# Side-chain recognition between a nanobody and a heavy-metal-associated domain protein

The target is a heavy-metal-associated domain protein from Helicobacter pylori.

Target sequence: MKESFYIEGMTCTACSSGIERSLGRKSFVKKIEVSLLNKSANIEFNENETNLDEIFKLIEKLGYSPKKTLTKEKKNFLTLMLN

Starting nanobody, numbered sequentially along the chain: QVQLQESGGGLVQAGGSLRLSCAASGRTDILDMIGWFRQAPGKEREFVAAVKLSNDRTYYADSVKGRFTISRDNAKNTVFLQMNSLKPEDTAVYYCAGALLLEYGGGYDVDIYWGKGTQVTVSS

Computed backbone of the complex, before any changes:
């Protein structure tokens, strides 16, 4: 399963490399790319062993704040639902 | 599963009116909002109108305010879009969309269920 998301709280290259290394060691993670410049990540993982919520919990334990990327239409609905 | 079926599209002269219907079936009780999007050829799909199912609050894009009205029937399984004072710029495929809010640790997501679309053509 492939997902993209934002990560807040990364301030240096050691931050982005640390996330990549920590997640890249997990057996359920096939591929992980973290961009300091874009404050984002792309991940491929085995959805039979984990889910995005569990991956977010791992990133939060490292001290960062992951947020899901939303399409335009999803953002439209979300804005209206939270008003 | 949620299934949405639009109806009521067609050809109408500028200044005219059309009423679109969106019939929802399946697990419709899980939806938080039903709305309408439209897509004209060569343009991005854009928001038109929506209704929040918990309280019947309605929302409109600026381009349609005062001309379009979204409503629900008494059974609340059908949503309508009344389109008045139609302009050629309203020509598009109109899509019904149902939305489910998903809350997870650290954020939100939305599941969207799309209809097949219905063509509305406004001639000058």
């Amino acid at each position: 399963m492939k997902e993209s998301f934002y990560i807040e709280g990364m301030t240096c290259t050691a931050c982005s490399s640390g996330i990549e290394r920590s997640l890249g060691r997990k057996s359920f993670v096939k591929k992980i790319e973290v961009s300091l410049l874009n404050k984002s990540a792309n991940i491929e993982f085995n959805e039979n062993e984990t889910n995005l919520d569990e991956i977010f919990k791992l990133i939060e334990k490292l001290g960062y704040s992951p947020k899901k990327t939303l399409t335009k239409e999803k953002k439209n609905f979300l804005t209206l639902m939270l008003n | 599963q949620v299934q949405l079926q639009e109806s009521g599209g067609g050809l109408v002269q500028a200044g005219g009116s059309l009423r679109l219907s969106c019939a929802a079936s399946g697990r419709t009780d899980i939806l938080d909002m039903i709305g309408w999007f439209r897509q004209a050829p060569g343009k991005e799909r854009e928001f038109v109108a929506a209704v929040k199912l918990s309280n019947d609050r309605t929302y409109y894009a600026d381009s349609v305010k005062g001309r379009f009205t979204i409503s629900r029937d008494n059974a609340k399984n059908t949503v309508f879009l009344q389109m008045n004072s139609l302009k050629p710029e309203d020509t598009a495929v109109y899509y019904c969309a149902g939305a489910l809010l998903l809350e997870y640790g650290g954020g939100y997501d939305v599941d969207i269920y799309w209809g097949k679309g219905t063509q509305v053509t406004v001639s000058s």

All structures and binding effects described here are computed predictions, not experimental measurements.

## Ala50Leu

The framework mutation Ala50Leu is predicted to be damaging relative to the starting design, which is the current lead. Alanine only grazes target Leu80, and with leucine the nanobody cannot be placed reliably. The larger side chain may crowd this spot.

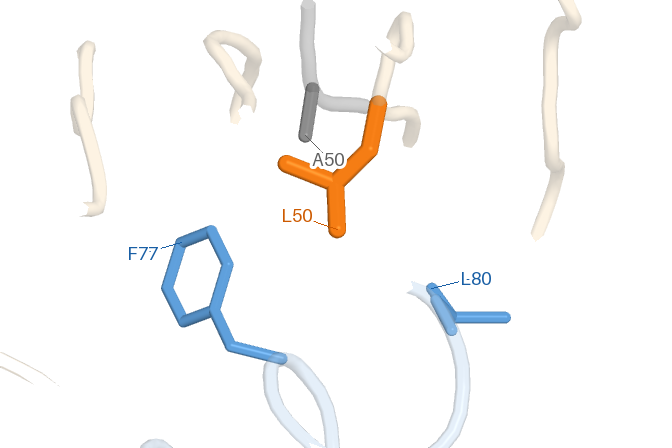
Ala50Leu near target Phe77 and Leu80, with the old side chain in gray, the new one in orange and target residues in blue. Only one of the repeated predictions is pictured each time, with dashes for its possible hydrogen bonds; the description keeps to bonds found in a majority of the models.

## Ala99Pro + Tyr104Arg + Gly106Glu

Together, the CDR3 mutations Ala99Pro + Tyr104Arg + Gly106Glu are predicted to be damaging. In the lead, Ala99 rests against target Phe77, while Tyr104 and Gly106 lightly touch target Asp53 and Glu60, respectively. The variant has no dependable binding geometry. Proline could distort the loop, or glutamate could repel Glu60, but neither effect is isolated.

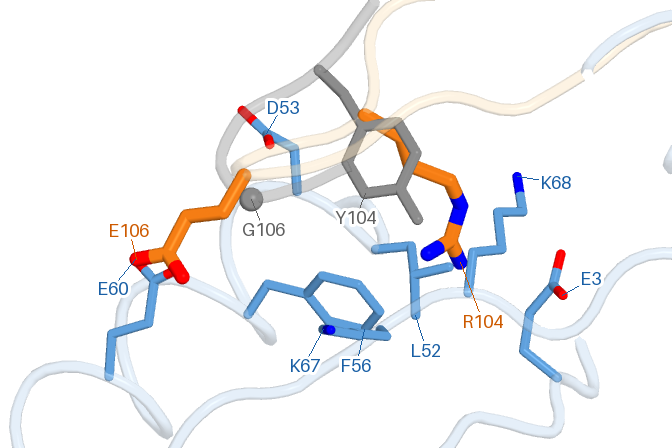
Tyr104Arg + Gly106Glu overlaid on the earlier pose, near target Asp53, Phe56 and Glu60.

## Asp32Trp + Tyr104Thr + Asp109Gln

A damaging effect is predicted for Asp32Trp + Tyr104Thr + Asp109Gln. Asp32 in CDR1 originally lies against target Met81, and Asp109 in CDR3 forms salt bridges with target Lys68 and Lys74. Added bulk or lost charge might be responsible, but the new complex is too uncertain to tell.

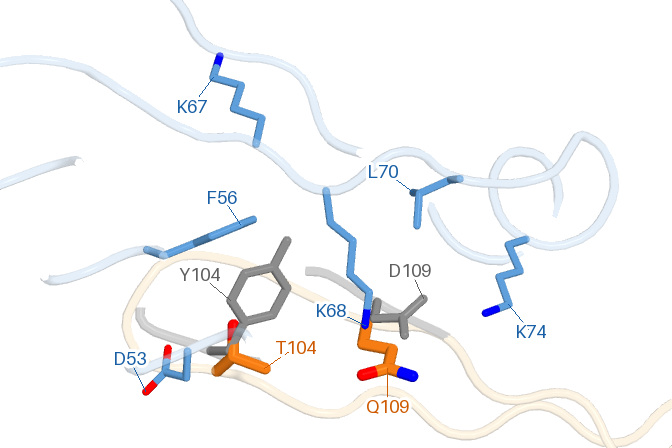
Asp109Gln + Tyr104Thr overlaid on the earlier pose, near target Asp53, Lys68 and Lys74.

## Lys52Arg

Lys52Arg, in CDR2, is predicted to be tolerated, with essentially no change. Lysine donates a hydrogen bond to the backbone of target Met81. Arginine's broader guanidinium group bonds to the backbones of both Leu80 and Met81, and its side chain leans on Met81. The extra contacts bring no evident benefit, so the lead keeps lysine.

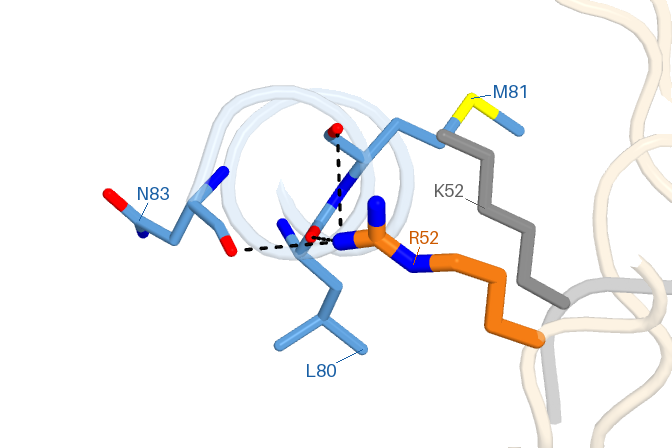
Lys52Arg beside target Leu80, Met81 and Asn83.

## Gly106Arg

In CDR3, Gly106Arg is predicted to be tolerated but neutral. Glycine skims target Glu60, Pro66 and Lys67, whereas arginine forms a salt bridge with target Asp53 and lies against Phe56. The cost of immobilizing a long side chain may offset these gains, and the mutation is not retained.

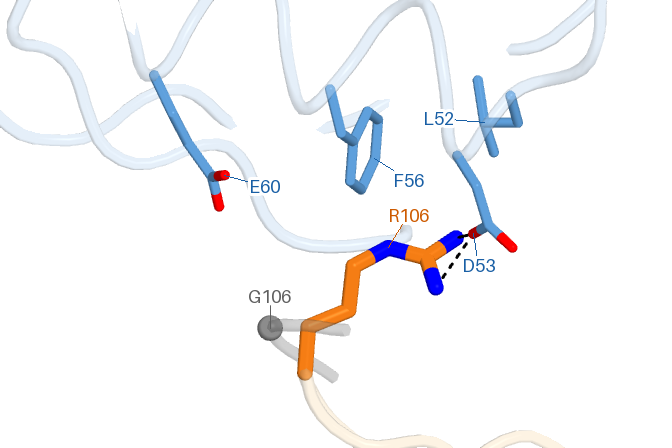
Gly106Arg among target Leu52, Asp53, Phe56 and Glu60.

## Ala50Val + Leu101Asp + Gly105Arg

The variant Ala50Val + Leu101Asp + Gly105Arg is predicted to be damaging. It enlarges a residue beside target Leu80, puts a charge where leucine meets target Met81, and replaces a glycine whose backbone bonds to target Asp53. Any of these could disturb the fit, and no reliable structure emerges to distinguish them.

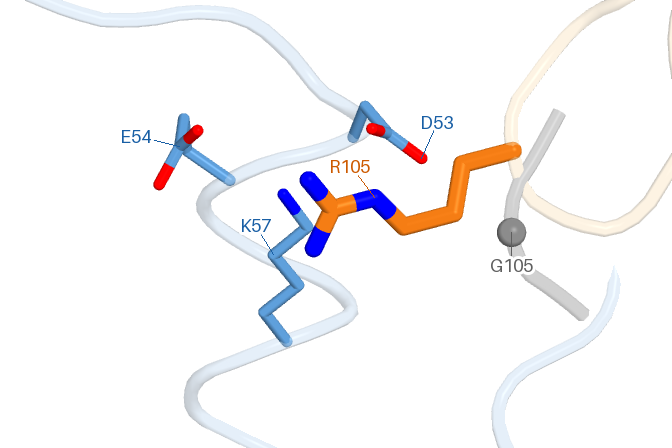
Gly105Arg overlaid on the earlier pose, near target Asp53, Glu54 and Lys57.

## Leu100Phe + Tyr104Leu + Ile112Gly

Leu100Phe + Tyr104Leu + Ile112Gly, all in CDR3, is predicted to be severely damaging. The lead's Leu100 and Tyr104 make only marginal contacts, but Ile112 nestles among target Glu73, Lys74 and Phe77. Removing that side chain is a plausible cause, although the mutations come together and the variant's placement is uncertain.

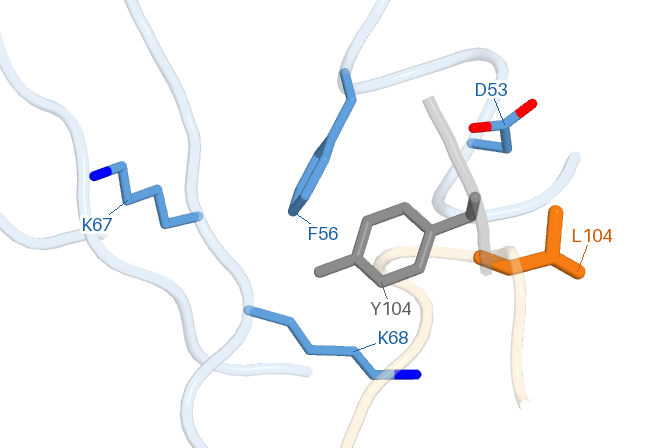
Tyr104Leu overlaid on the earlier pose, near target Asp53 and Phe56.

## Arg57Asp + Leu101Tyr + Tyr104Phe

Combining Arg57Asp + Leu101Tyr + Tyr104Phe is predicted to be damaging. Arg57 in CDR2 donates a hydrogen bond to the backbone of target Asn83, a role aspartate cannot fill. Tyrosine may also fit against target Met81 less well than leucine does. Without a trustworthy complex, both explanations remain conjecture.

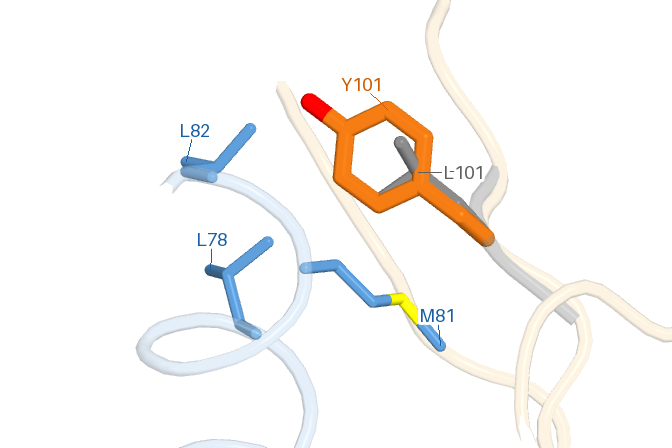
Leu101Tyr overlaid on the earlier pose, near target Leu78, Met81 and Leu82.

## Ala99Leu + Gly105Arg + Asp109Tyr

The prediction for Ala99Leu + Gly105Arg + Asp109Tyr is strongly damaging. Small CDR3 residues facing target Phe77 and Asp53 become bulky, and the charge that pairs with target Lys68 and Lys74 disappears. No convincing binding mode remains, and the loss cannot be assigned to one mutation.

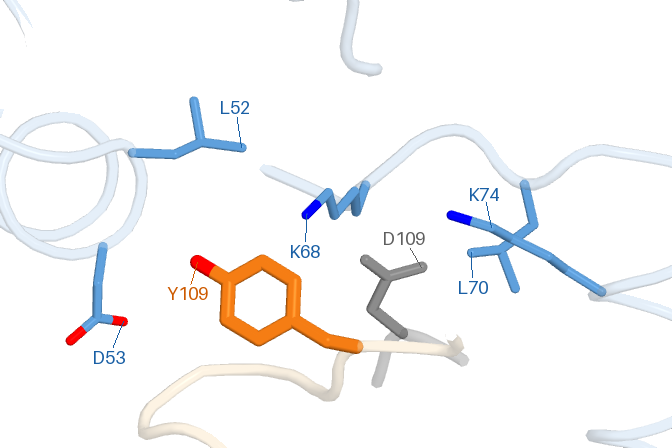
Asp109Tyr overlaid on the earlier pose, near target Lys68, Leu70 and Lys74.

## Leu101Ser

On its own, Leu101Ser is predicted to be damaging. This CDR3 leucine provides a nonpolar partner for target Met81. The variant's contacts are unresolved, but small, polar serine probably covers the methionine poorly.

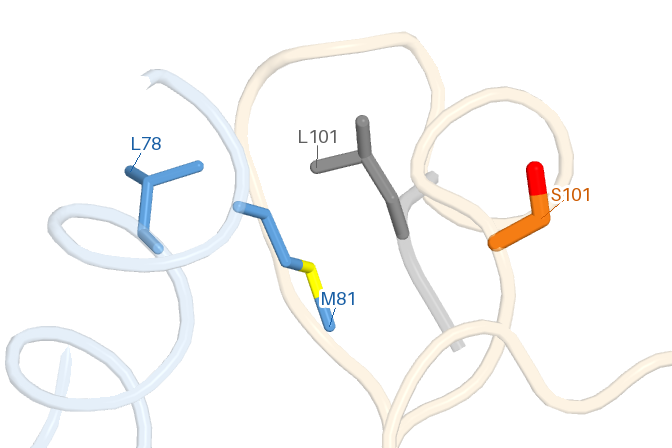
Leu101Ser overlaid on the earlier pose, near target Leu78 and Met81.

## Met33Leu

The CDR1 mutation Met33Leu is predicted to be damaging. The nanobody's methionine fits among target Phe77, Leu80 and Met81, while the leucine variant cannot be positioned with confidence. A flexible, unbranched chain may follow this helical surface better than a branched one.

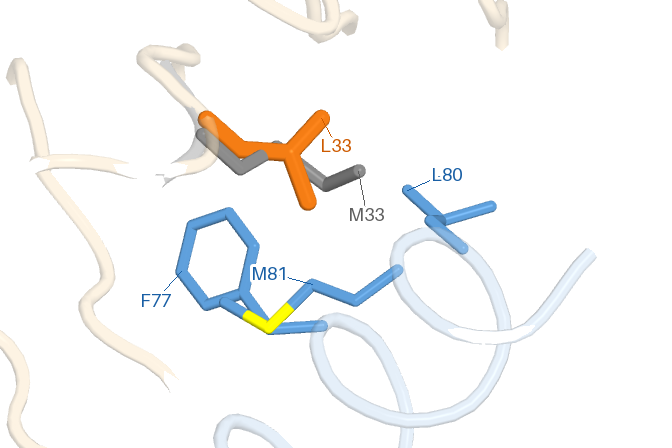
Met33Leu beside target Phe77, Leu80 and Met81.

## Ile112Met

Near the end of CDR3, Ile112Met is predicted to be damaging, so the starting design remains the current lead. Isoleucine contacts target Glu73, Lys74 and Phe77, whereas methionine yields no well-defined complex. Since both are hydrophobic, isoleucine's compact, branched shape probably matters.

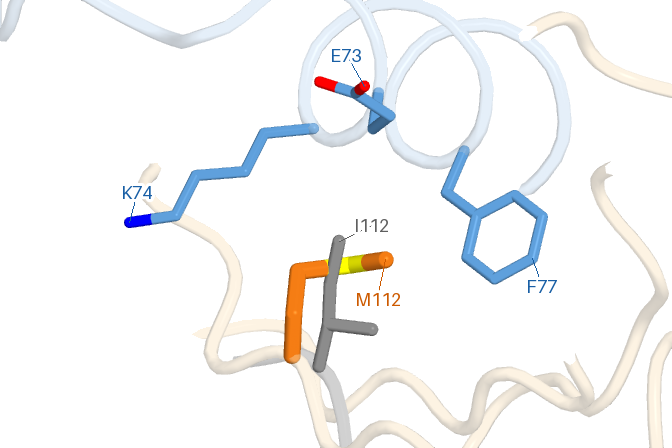
Ile112Met beside target Glu73, Lys74 and Phe77.

## Leu100Lys + Glu103Arg + Tyr104Ile

The CDR3 variant Leu100Lys + Glu103Arg + Tyr104Ile is predicted to be advantageous and becomes the current lead. Where tyrosine merely brushes target Asp53, isoleucine settles against Leu52, Asp53 and Phe56. Lys100, like the leucine it replaces, hardly engages target Met81, and Arg103 gains only a glancing contact with Asp53.

Elsewhere, the nanobody's Gly106 backbone gains a hydrogen bond to target Glu60, while framework Arg45 loses its salt bridge to target Glu73. Better hydrophobic packing by Ile104 is an attractive explanation, but the benefit belongs to all three mutations as a set.

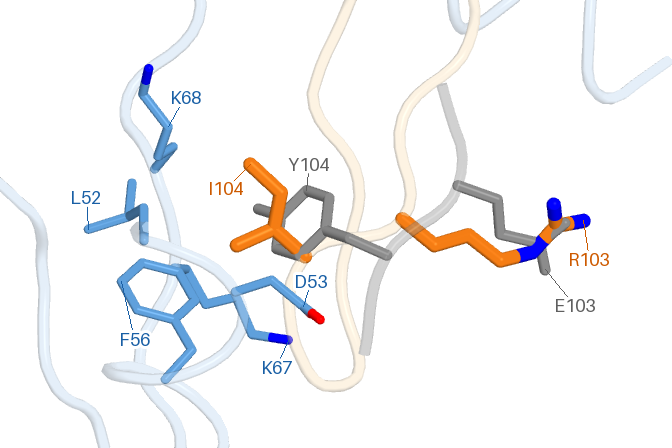
Tyr104Ile + Glu103Arg near target Leu52, Asp53 and Phe56.

## Gly106Ser

Gly106Ser is predicted to be advantageous and is carried forward. Serine preserves the backbone hydrogen bond to target Glu60 and adds one through its hydroxyl group. The salt bridge between nanobody Arg45 and target Glu73 also returns. A short donor seems well suited here, reaching the carboxylate with little added bulk.

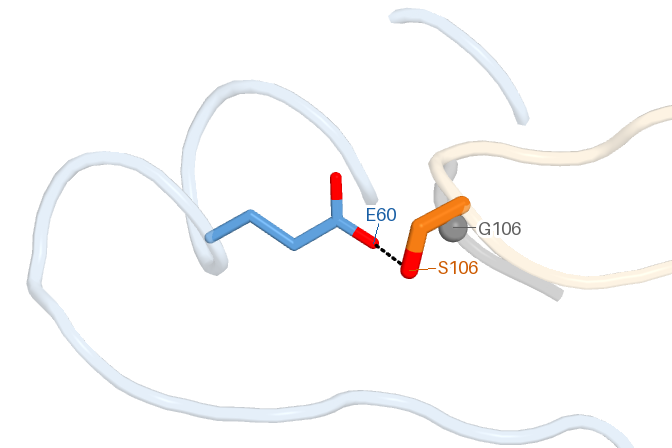
Gly106Ser beside target Glu60.

## Met33Leu + Leu101Ala + Ser106Ala

Against the current lead, Met33Leu + Leu101Ala + Ser106Ala is predicted to be damaging. Leu33 still meets target Phe77, Leu80 and Met81, but Ala101 scarcely reaches Met81, and Ala106 keeps only the backbone bond to target Glu60. Nanobody Lys52 gains contact with Met81, while Arg45 loses its salt bridge. The result agrees with the single mutations at these positions, although each one's share is unknown.

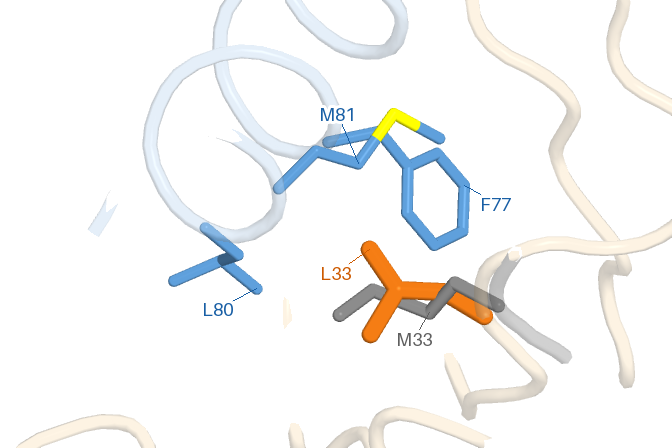
Met33Leu with target Phe77, Leu80 and Met81.

## Gly105Phe

A severely damaging effect is predicted for Gly105Phe. Glycine's backbone bond to target Asp53 disappears, and phenylalanine instead meets target Lys2 and Asn42, outside the original site. The neighboring Ile104 leaves target Leu52 and Phe56, and Ser106 loses its backbone bond to Glu60. Glycine apparently permits a close approach that holds this whole stretch of CDR3 in place.

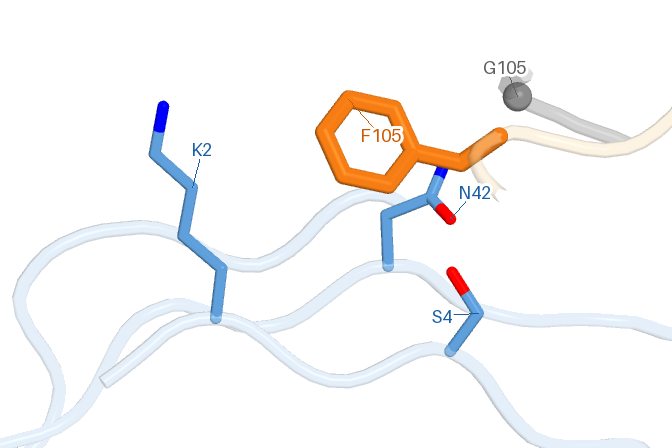
Gly105Phe near target Lys2, Ser4 and Asn42, with the old binder overlaid on the new pose.

## Asp109Tyr

Asp109Tyr alone is predicted to be strongly advantageous and joins the current lead. Aspartate's salt bridge to target Lys74 gives way to a hydrogen bond with the backbone of target Lys68 and packing against Lys68 and Leu70. Nanobody Val110 gains contact with target Phe77 but loses its backbone bond to Lys74, and Asp32 parts from target Met81.

A ring that covers nonpolar surface while offering a hydroxyl may be worth more here than a salt bridge. The same mutation appears earlier in a strongly damaging combination, on a different lead, so a group's outcome need not describe each member.

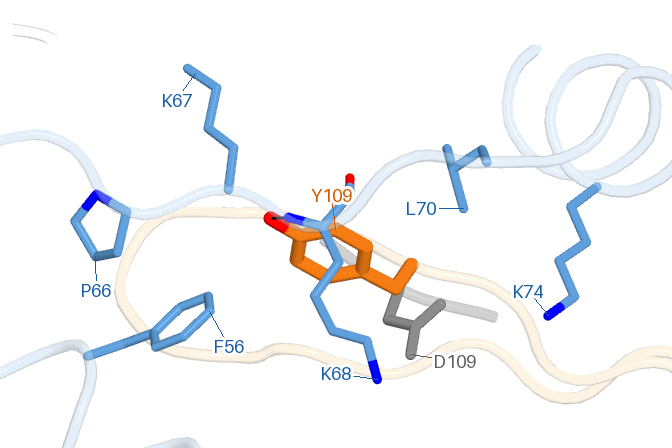
Asp109Tyr among target Lys68, Leu70 and Lys74.

## Ile104Val + Tyr109Asp + Ile112Ser

Ile104Val + Tyr109Asp + Ile112Ser is predicted to be severely damaging. Val104 still reaches target Leu52 and Phe56. Asp109 touches target Lys68 but lacks tyrosine's hydrogen bond and Leu70 contact, while Ser112 keeps target Lys74 and loses Glu73 and Phe77. Nanobody Val110 also leaves Phe77, and gains elsewhere do not compensate. The contacts implicate positions 109 and 112 without separating them.

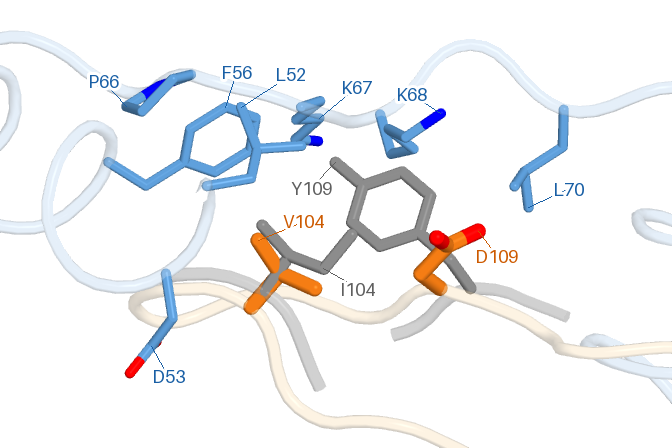
Tyr109Asp + Ile104Val near target Leu52, Phe56, Lys68 and Leu70.

## Tyr109Lys

For Tyr109Lys, the predicted effect is strongly damaging. The aromatic ring against target Lys68 and Leu70 is removed, and a positive charge enters a region flanked by target lysines. Lost packing and repulsion are both plausible, though the complex is too poorly defined to confirm either.

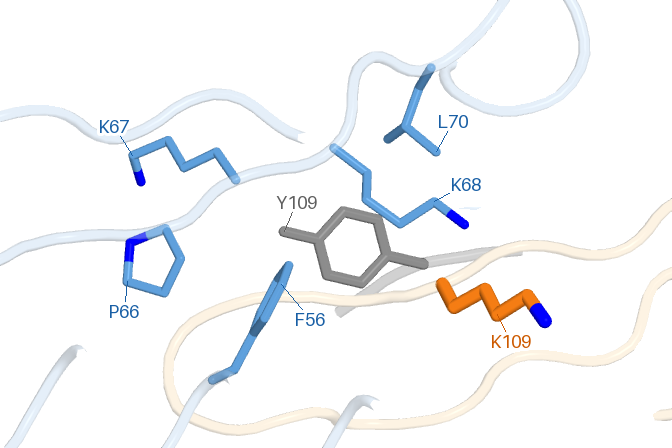
Tyr109Lys overlaid on the earlier pose, near target Lys67, Lys68 and Leu70.

## Leu100Lys + Glu103Arg + Tyr104Ile + Gly106Ser + Asp109Tyr

The best design overall carries these five CDR3 mutations, which together are predicted to be strongly advantageous over the starting nanobody.

Its sequence: QVQLQESGGGLVQAGGSLRLSCAASGRTDILDMIGWFRQAPGKEREFVAAVKLSNDRTYYADSVKGRFTISRDNAKNTVFLQMNSLKPEDTAVYYCAGAKLLRIGSGYYVDIYWGKGTQVTVSS

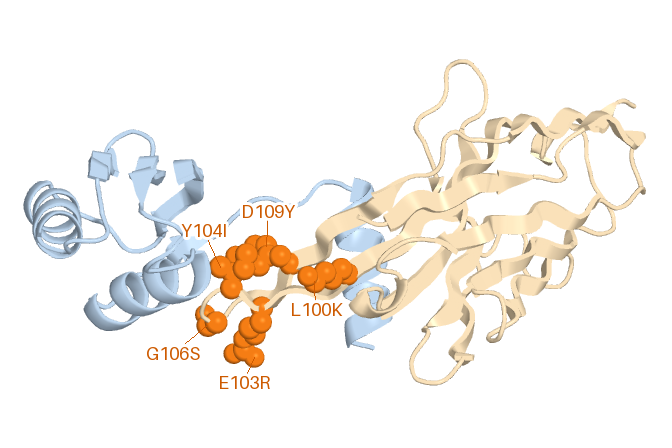
The whole final complex, with the target in pale blue, the binder in pale orange and side chains that differ from the start as orange spheres.

## What this target wants from a binder

The predictions favor closely fitted nonpolar side chains around target Phe77, Leu80 and Met81: flexible methionine at nanobody position 33, leucine at 101 and branched isoleucine at 112. Framework aromatics and small alanines complete this surface. Around it, nanobody Glu44 and Arg45 pair with target Lys72 and Glu73, while Lys52 and Arg57 bond to the target backbone. Arginine serves about equally well at 52.

Along CDR3, the favored pattern is an aliphatic residue at 104 against target Leu52 and Phe56, glycine at 105 beside Asp53, serine at 106 for Glu60, and tyrosine at 109 against Lys68 and Leu70. Single mutations support the last three choices, whereas Ile104 is supported only in company with Lys100 and Arg103.

The predictions disfavor added bulk at nanobody positions 50 and 105, a small polar residue at 101, and aspartate or lysine in place of Tyr109. At 33 and 112, even the conservative replacements tried are unfavorable, suggesting that shape matters there as well as hydrophobicity.